User: My target is a tyrosine specific protein phosphatases domain-containing protein, and I have an 88-residue minibinder for it.

Target sequence: MKPVNTVTYIPLHVAESFYSPRNMICLLEKGRVPLYSARHLNYLRINVDDIEDYVDSSYDLFDHRHAQRIISFCEALGKDQHLFVHCEAGISRSAAVAKFLCDKMGFIHVPYNPSLFNFDGYNGHIYGVLCNAKAGKLYYDDRADGIFMGKVNQNFADIK

Starting design: DADEEFRRRTREKAERVVEKVKSNPEARELVRQLLAEYNAADSFQEKQQIVRKYLPKMKKLLPRKVLIELRLALRRPDNVDELKRALQ

Structure prediction before any mutation:
């Protein structure tokens, strides 16, 4: 097993600047529409807010179905592919996905710039749901699961 | 259409944030300080570090939903400009 797939996470405005087709995952709020400069043929859109716990019905919390779509998309990507993952800011939602792909699916991180190399600020809930889905574990609302150990509350810990 | 609905929901959230911040003088002062540092920072990464510095200071001053909505608003430059205008 020698996967040589690479992943880069980026903000929306960088994703919009590409003039040639890329493999792309987009994590944006429902209704937020990118203005891409190319038709991205291997493309996955996930409607999700940058939250780590339920807020109310007007927010889309990342769930196991979102995770399975990402995993299936990446499994179908093929060999020696470069994948871009973006959200709005390029630091939380997309970083969580990129980190998961590196940690659990053998992708190699290629940073877009030096300040985006360590996944700092990644969305811990998205990462945890992805890890559970990859392991075949059904996601639970119970935060007592070890999934939230480490960086799970980094965005909310800063609020705290 | 979907784009109009997204913009409407975004405006409603921004209005809620502005209302709650204005009604709490301590929170209003902290947001003013946050925006001043935010505008002085050069990179988006520095700007987000400033957001992470200030939001915990307001945890006891604003409802949790408002803090989340403020954090989300500060991820987009357009929203930051609107907050500055509305809170002056």

How does the design sit?

Expert: It lies across several target loops. The structures here are computed rather than measured, as is every verdict on whether a mutation strengthens, weakens or maintains binding.

On binder helix 1, Phe6 rests against target Glu29, Gly31 and Arg32, Arg9 hydrogen-bonds to the backbone of target Lys30, and Lys13 touches target Tyr59. On helix 3, Phe44, Gln48 and Arg52 meet target Ala89, Ile91 and Asp120, respectively. Helix 4 sets Lys65 against target Val55 and Asp56, Glu69 and Leu72 against target Tyr59, and Arg71 and Arg75 against target Asp50. The following loop carries Arg76.

User: Each step mutates the best design so far, the parent sequence. What does p.Arg76Asp do?

Expert: It is predicted to be very harmful. Binder Arg76 forms a salt bridge with target Glu88, although it also lies near the positive target Arg32. With aspartate, no reliable binding pose emerges. Placing a negative charge by Glu88 probably costs more than any relief near Arg32 repays.

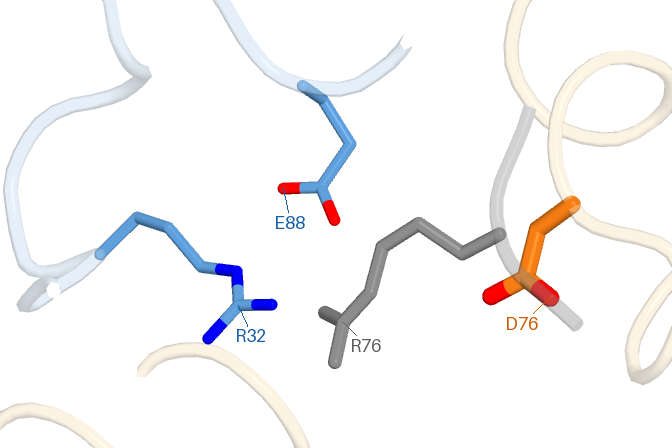
The site of p.Arg76Asp with target Arg32 and Glu88, showing the old side chain in gray, the new one in orange and target residues in blue. In every panel, a dashed line is a polar contact in that particular model; the text goes by what most predictions agree on, which may be fewer bonds.

User: What about p.Phe44Leu, on helix 3?

Expert: This mutation is predicted to be helpful, and it enters the parent sequence. Phenylalanine leans on target Ala89, whereas leucine meets target Ile91. Both side chains are hydrophobic, but the smaller, branched one may fit this nonpolar patch more comfortably.

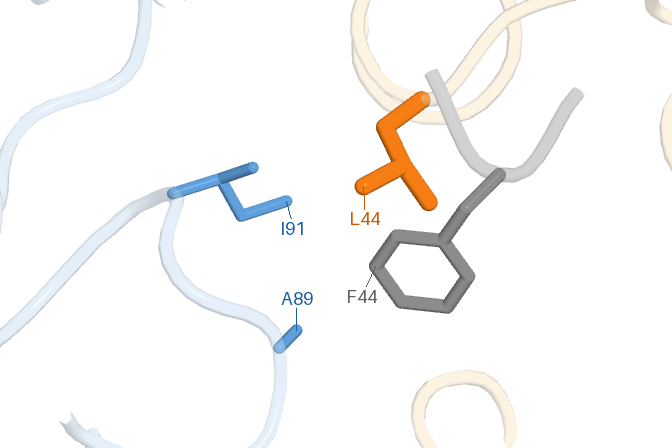
Binder p.Phe44Leu beside target Ala89 and Ile91.

User: And p.Asp78Glu, on helix 5?

Expert: It is predicted to be harmless, with no clear gain, so Asp78 stays. Neither acid makes a lasting contact with the target, and the charge is unchanged. Binder Arg76 picks up some packing against target Glu88, to no evident effect.

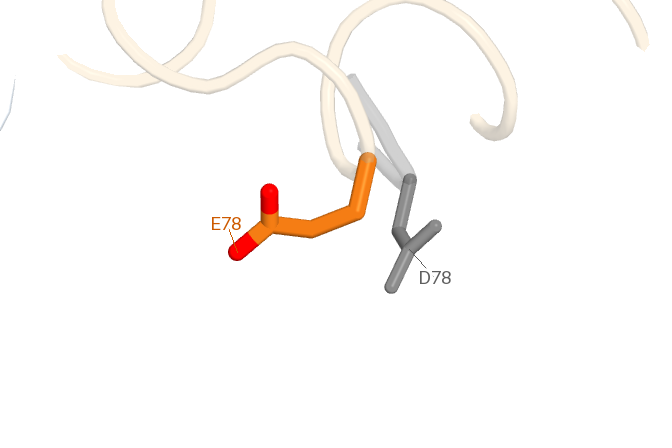
Binder p.Asp78Glu, with no target residue near enough to draw.

User: How does p.Arg9Glu fare?

Expert: The reversal of charge on helix 1 is predicted to be harmful. Arginine donates a hydrogen bond to the backbone of target Lys30, while glutamate finds no stable partner. A shorter, acidic side chain cannot donate to a backbone carbonyl, which plausibly explains the loss. Arg9 remains.

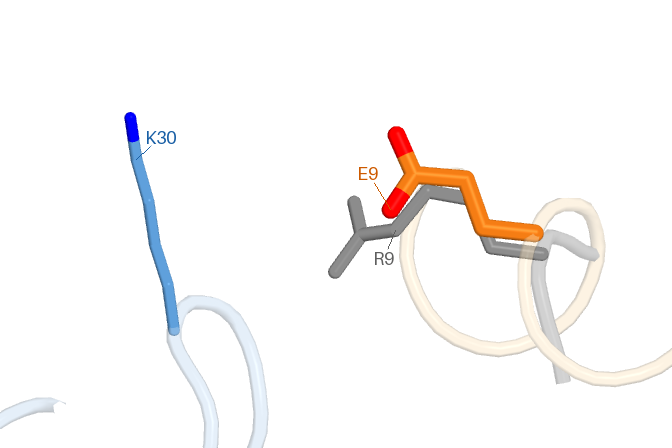
Binder p.Arg9Glu next to target Lys30.

User: Suppose p.Arg9Glu comes together with p.Arg52Ser.

Expert: That pair is predicted to be very harmful. The bond to target Lys30 disappears again, and the short serine on helix 3 cannot replace the salt bridge from Arg52 to target Asp120. Since p.Arg9Glu alone does less damage, the extra loss suggests that this bridge matters.

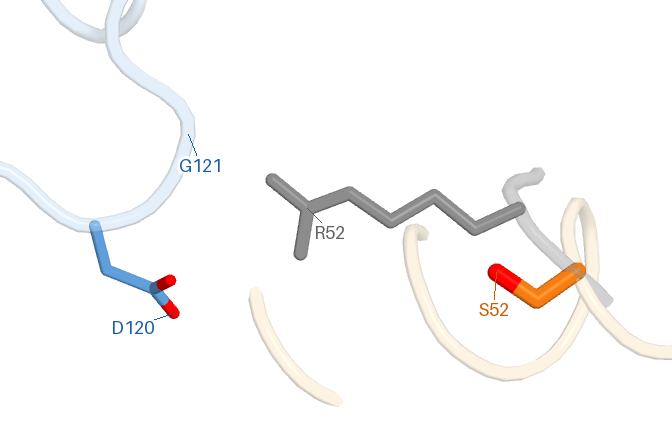
Binder p.Arg52Ser with target Asp120 and Gly121.

User: What happens with p.Arg71His, on helix 4?

Expert: It too is predicted to be very harmful. Arg71 holds target Asp50 through both a salt bridge and a hydrogen bond to its backbone. Histidine gives these up and touches target Phe156 instead. Being shorter and mostly uncharged, it seems a poor partner for the aspartate.

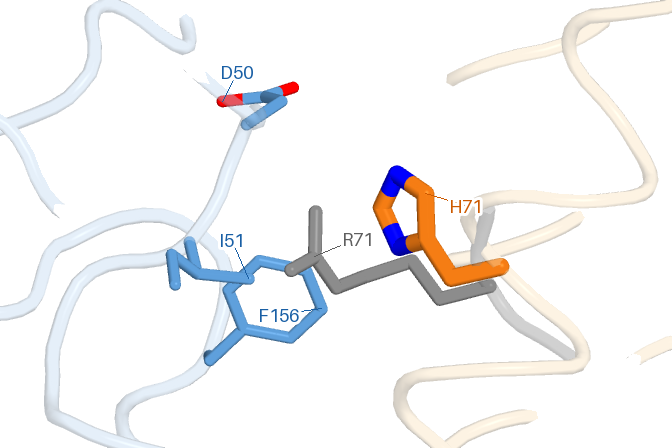
Binder p.Arg71His among target Asp50, Ile51 and Phe156.

User: And p.Arg71Tyr, at the same position?

Expert: Tyrosine is also predicted to be very harmful. The variant has no dependable placement on the target, so its contacts cannot be read. Neither ring supplies arginine's full positive charge, which suggests that target Asp50 needs a cation here. The parent sequence keeps Arg71.

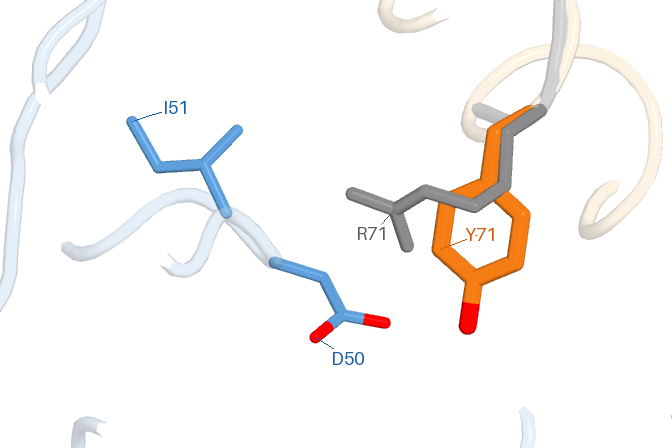
Binder p.Arg71Tyr laid onto the earlier design's pose, near target Asp50 and Ile51.

User: What does p.Phe6Trp do on helix 1?

Expert: This step is predicted to be helpful and is carried forward. Tryptophan lies against the same target residues as phenylalanine: Glu29, Gly31 and Arg32. Its larger ring may cover more of this loop, where glycine leaves the backbone exposed. The gain comes even though binder Leu72 loses touch with target Tyr59.

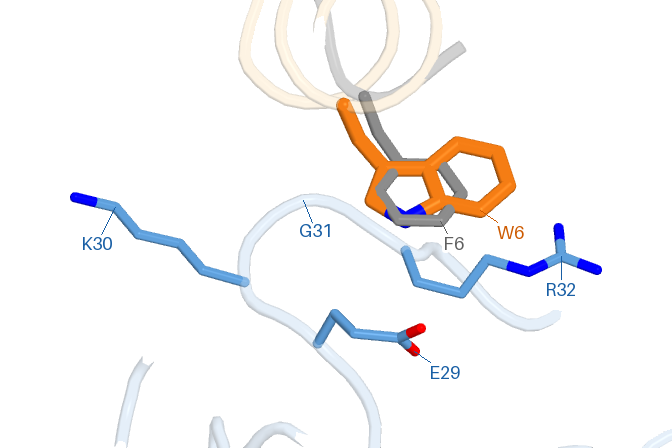
Binder p.Phe6Trp against target Glu29, Lys30, Gly31 and Arg32.

User: How about p.Lys65Asn, on helix 4?

Expert: It is predicted to be harmful, so Lys65 stays. Lysine lays its hydrocarbon stem along target Val55 and pairs its charged tip with target Asp56. Asparagine, short and neutral, does neither, which is the likely cause. Elsewhere, binder Lys13 leaves target Tyr59, and binder Arg7 comes near the similarly charged target Arg32.

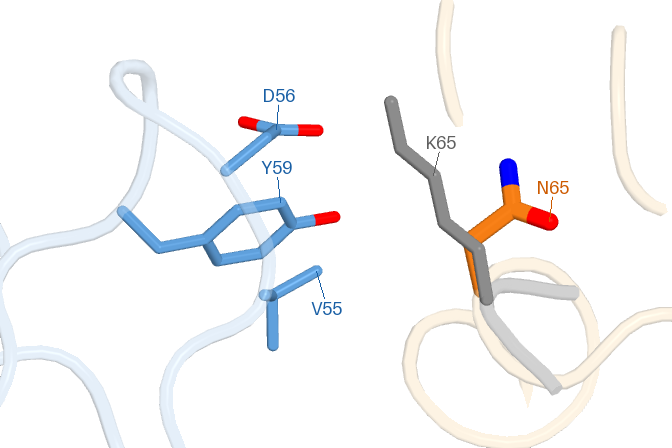
Binder p.Lys65Asn with target Val55, Asp56 and Tyr59.

User: What does p.Asp78Glu do now that the parent sequence has Trp6?

Expert: Again it is predicted to be harmless, and again it is left out. Both side chains stay clear of the target, so the extra length appears to have nothing to act on.

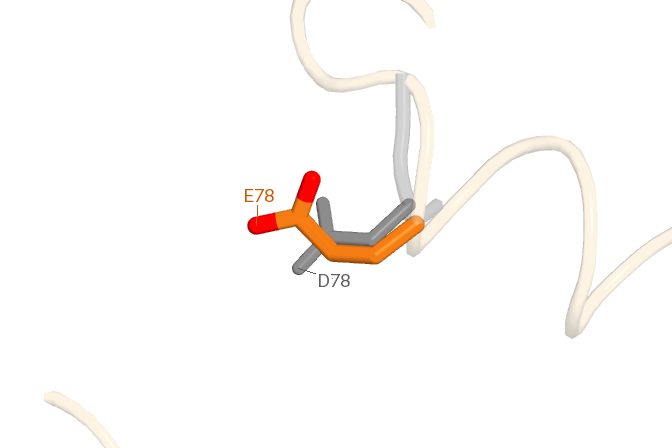
Binder p.Asp78Glu, with no target residue within drawing range.

User: What about p.Ala2Glu with p.Arg8Ala, both on helix 1?

Expert: Together they are predicted to be helpful, and both join the parent sequence. Ala2 only grazes target Gly31, while the longer glutamate settles against it. Position 8 has no lasting target contact before or after. Binder Leu72 regains target Tyr59, although binder Arg7 approaches the positive target Arg32.

Better packing may contribute, as may an acid near the start of a helix, which generally stabilizes it. Neither mutation appears alone, so the credit cannot be divided.

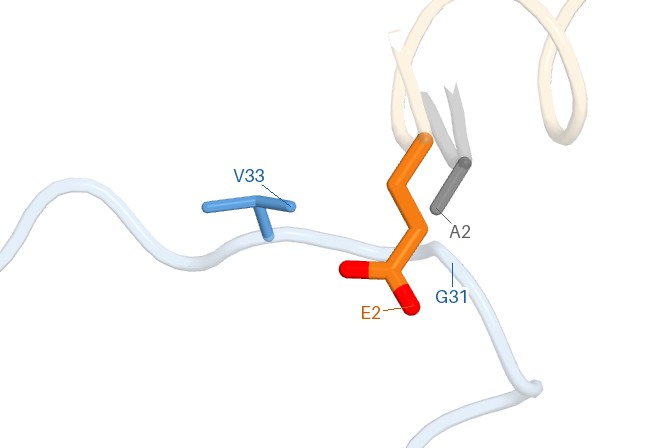
Binder p.Ala2Glu near target Gly31 and Val33.

User: And p.Gln45Met with p.Glu69Arg?

Expert: This combination is predicted to be very harmful and is dropped. In the parent sequence, Gln45 on helix 3 just brushes target Ser115, and Glu69 on helix 4 hydrogen-bonds to target Tyr59. The variant yields no trustworthy pose. Reversing the charge at 69 could disturb that contact, but this step cannot separate the two mutations.

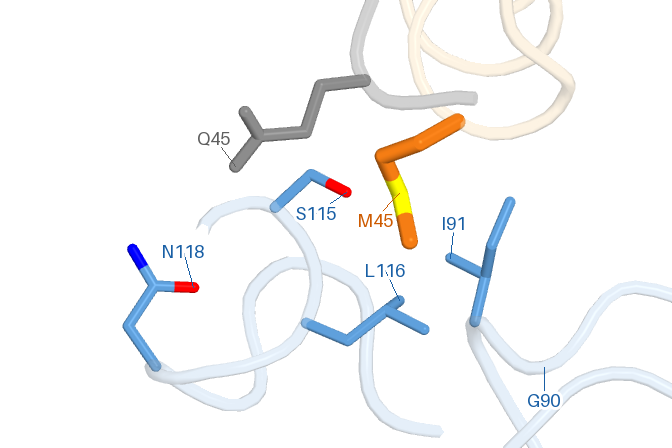
Binder p.Gln45Met laid onto the earlier design's pose, with target Gly90, Ile91, Ser115, Leu116 and Asn118.

User: How does p.Leu55Arg, on helix 3, turn out?

Expert: It is predicted to be harmful, so leucine stays. Neither residue consistently touches the target, and the only other change is that binder Arg7 moves away from target Arg32. The contacts do not explain the result, though leucine may support the binder's own fold.

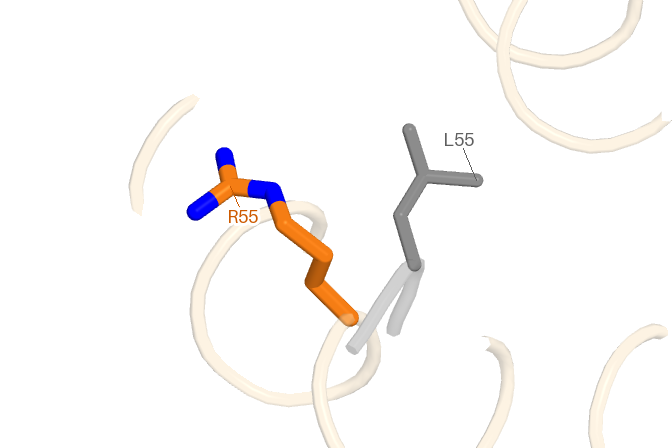
Binder p.Leu55Arg, with no target residue close enough to show.

User: What comes of p.Leu44Lys plus p.Lys65Pro?

Expert: The pair is predicted to be very harmful, and neither is kept. Lys44 still reaches target Ile91, but brings a charge to a nonpolar patch. Pro65 abandons target Val55 and Asp56, merely skims target Tyr59, and may distort helix 4.

Binder Trp6 also loses a hydrogen bond to target Glu29, Lys13 parts from target Tyr59, and Arg71 loses its bond to the backbone of target Asp50. Either mutation, or both, could be responsible.

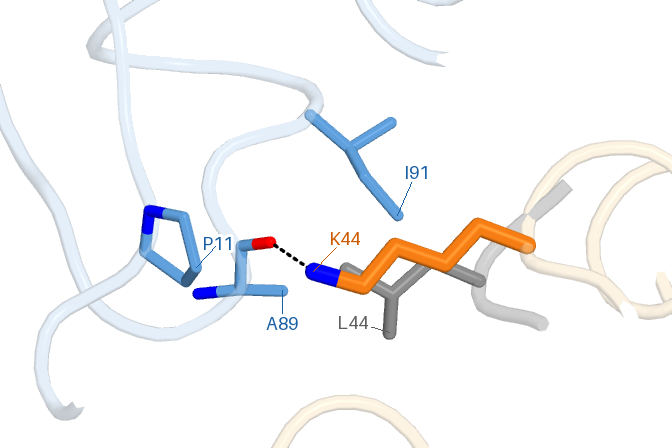
Binder p.Leu44Lys with target Pro11, Ala89 and Ile91.

User: And p.Gln48His with p.Arg75Phe?

Expert: This step is predicted to be helpful, and the parent sequence takes both. On helix 3, His48 keeps glutamine's contact with target Ile91 and trades a hydrogen bond to the backbone of target Asp120 for packing against target Gly121. On helix 4, Phe75 gives up arginine's salt bridge to target Asp50 and its contact with Ile91, only lightly touching target Glu88 and Ala89.

Around them, binder Leu44 gains target Ala89, and binder Gln45 and Gln49 hydrogen-bond to target Asp120, while binder Lys13 leaves target Tyr59. A closer fit of helix 3 may outweigh the lost bridge, but neither mutation can be credited individually.

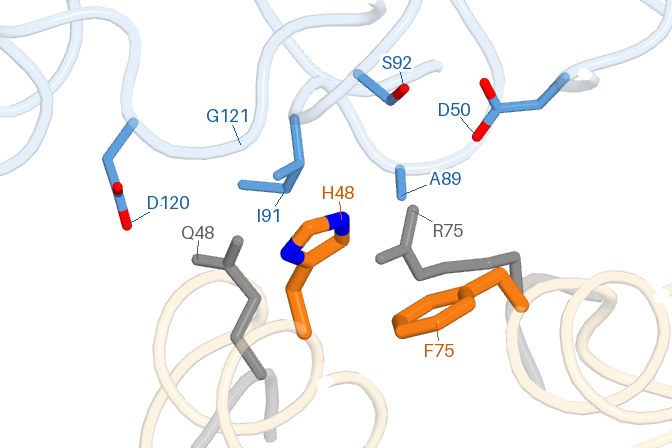
Binder p.Gln48His and p.Arg75Phe with target Asp50, Ala89, Ile91, Ser92, Asp120 and Gly121.

User: What about p.Glu69Arg with p.Arg76Leu?

Expert: They are predicted to be very harmful together and are not adopted. Arg69 still hydrogen-bonds to target Tyr59 and adds a salt bridge to target Asp56, but loses glutamate's packing against the tyrosine. Leu76 touches target Glu88 but forfeits the bridge that Arg76 now makes to target Glu29. Binder Lys65 also loses contact with target Tyr59, and binder Pro77 with target Glu88.

Both positions figure in earlier large losses, so either could be the cause. A new salt bridge does not guarantee a better design.

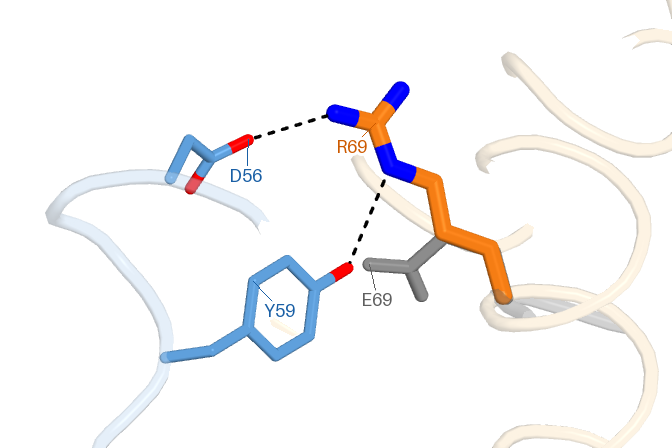
Binder p.Glu69Arg beside target Asp56 and Tyr59.

User: And p.Gln45Met with p.Arg71Lys?

Expert: This pair is predicted to be harmless, with no clear advantage, so the parent sequence stands. Met45 exchanges a hydrogen bond to target Asp120 for packing against target Ile91 and Asp120. Lys71 preserves the salt bridge to target Asp50 and bonds to its backbone, consistent with a need for positive charge there.

Methionine's acceptability here also hints that p.Glu69Arg drives the loss in their earlier pairing, although the parent sequence differs.

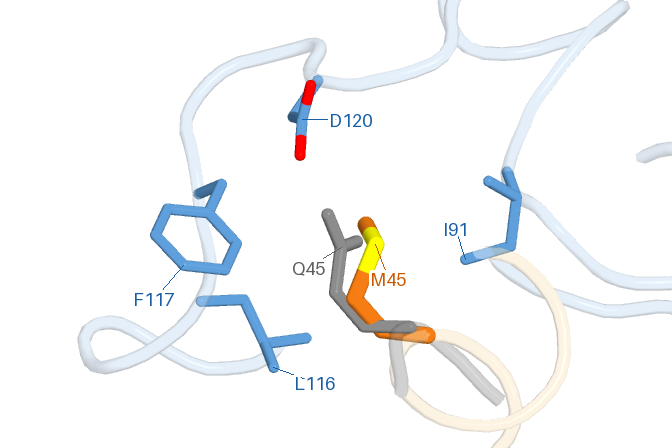
Binder p.Gln45Met with target Ile91, Leu116, Phe117 and Asp120.

User: Which design is best overall?

Expert: It is the one carrying p.Ala2Glu, p.Phe6Trp, p.Arg8Ala, p.Phe44Leu, p.Gln48His and p.Arg75Phe. It is predicted to bind far better than the starting design, and its interface is modelled with confidence.

Final design: DEDEEWRARTREKAERVVEKVKSNPEARELVRQLLAEYNAADSLQEKHQIVRKYLPKMKKLLPRKVLIELRLALFRPDNVDELKRALQ

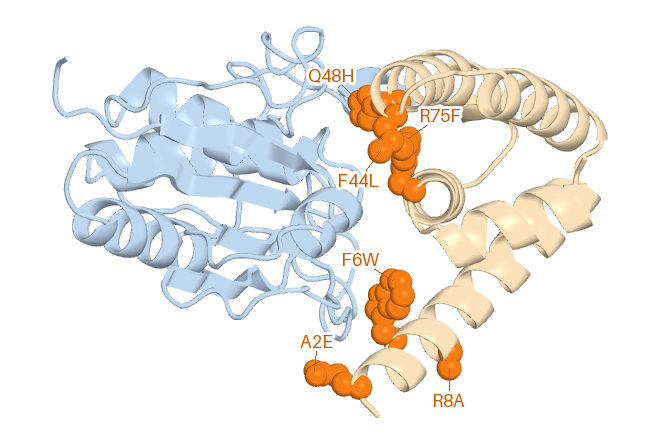
The whole final complex, with the target in pale blue, the binder in pale orange and the side chains that differ from the start as orange spheres.

User: So what does this target want from a binder?

Expert: The predictions favor long, positive side chains facing its acidic loops: arginine or lysine at binder position 71 for target Asp50, Lys65 for target Asp56, Arg52 for target Asp120, and Arg76 for target Glu29 or Glu88. They also favor Arg9 as a donor to the backbone of target Lys30.

For packing, they favor tryptophan at binder position 6 over the target's Gly31 loop and leucine at 44 against target Ala89 and Ile91. Binder Glu69 is best left facing target Tyr59, though the evidence comes only from paired mutations. Likewise, binder Glu2 with Ala8, and His48 with Phe75, are supported only as pairs.

They argue against acids at binder positions 9 and 76, histidine or tyrosine at 71, and asparagine at 65. Serine at 52, lysine at 44, proline at 65, arginine at 69 and leucine at 76 are suspect from combined steps. Away from the interface, position 78 accepts either acid, but Leu55 is better kept than replaced with arginine.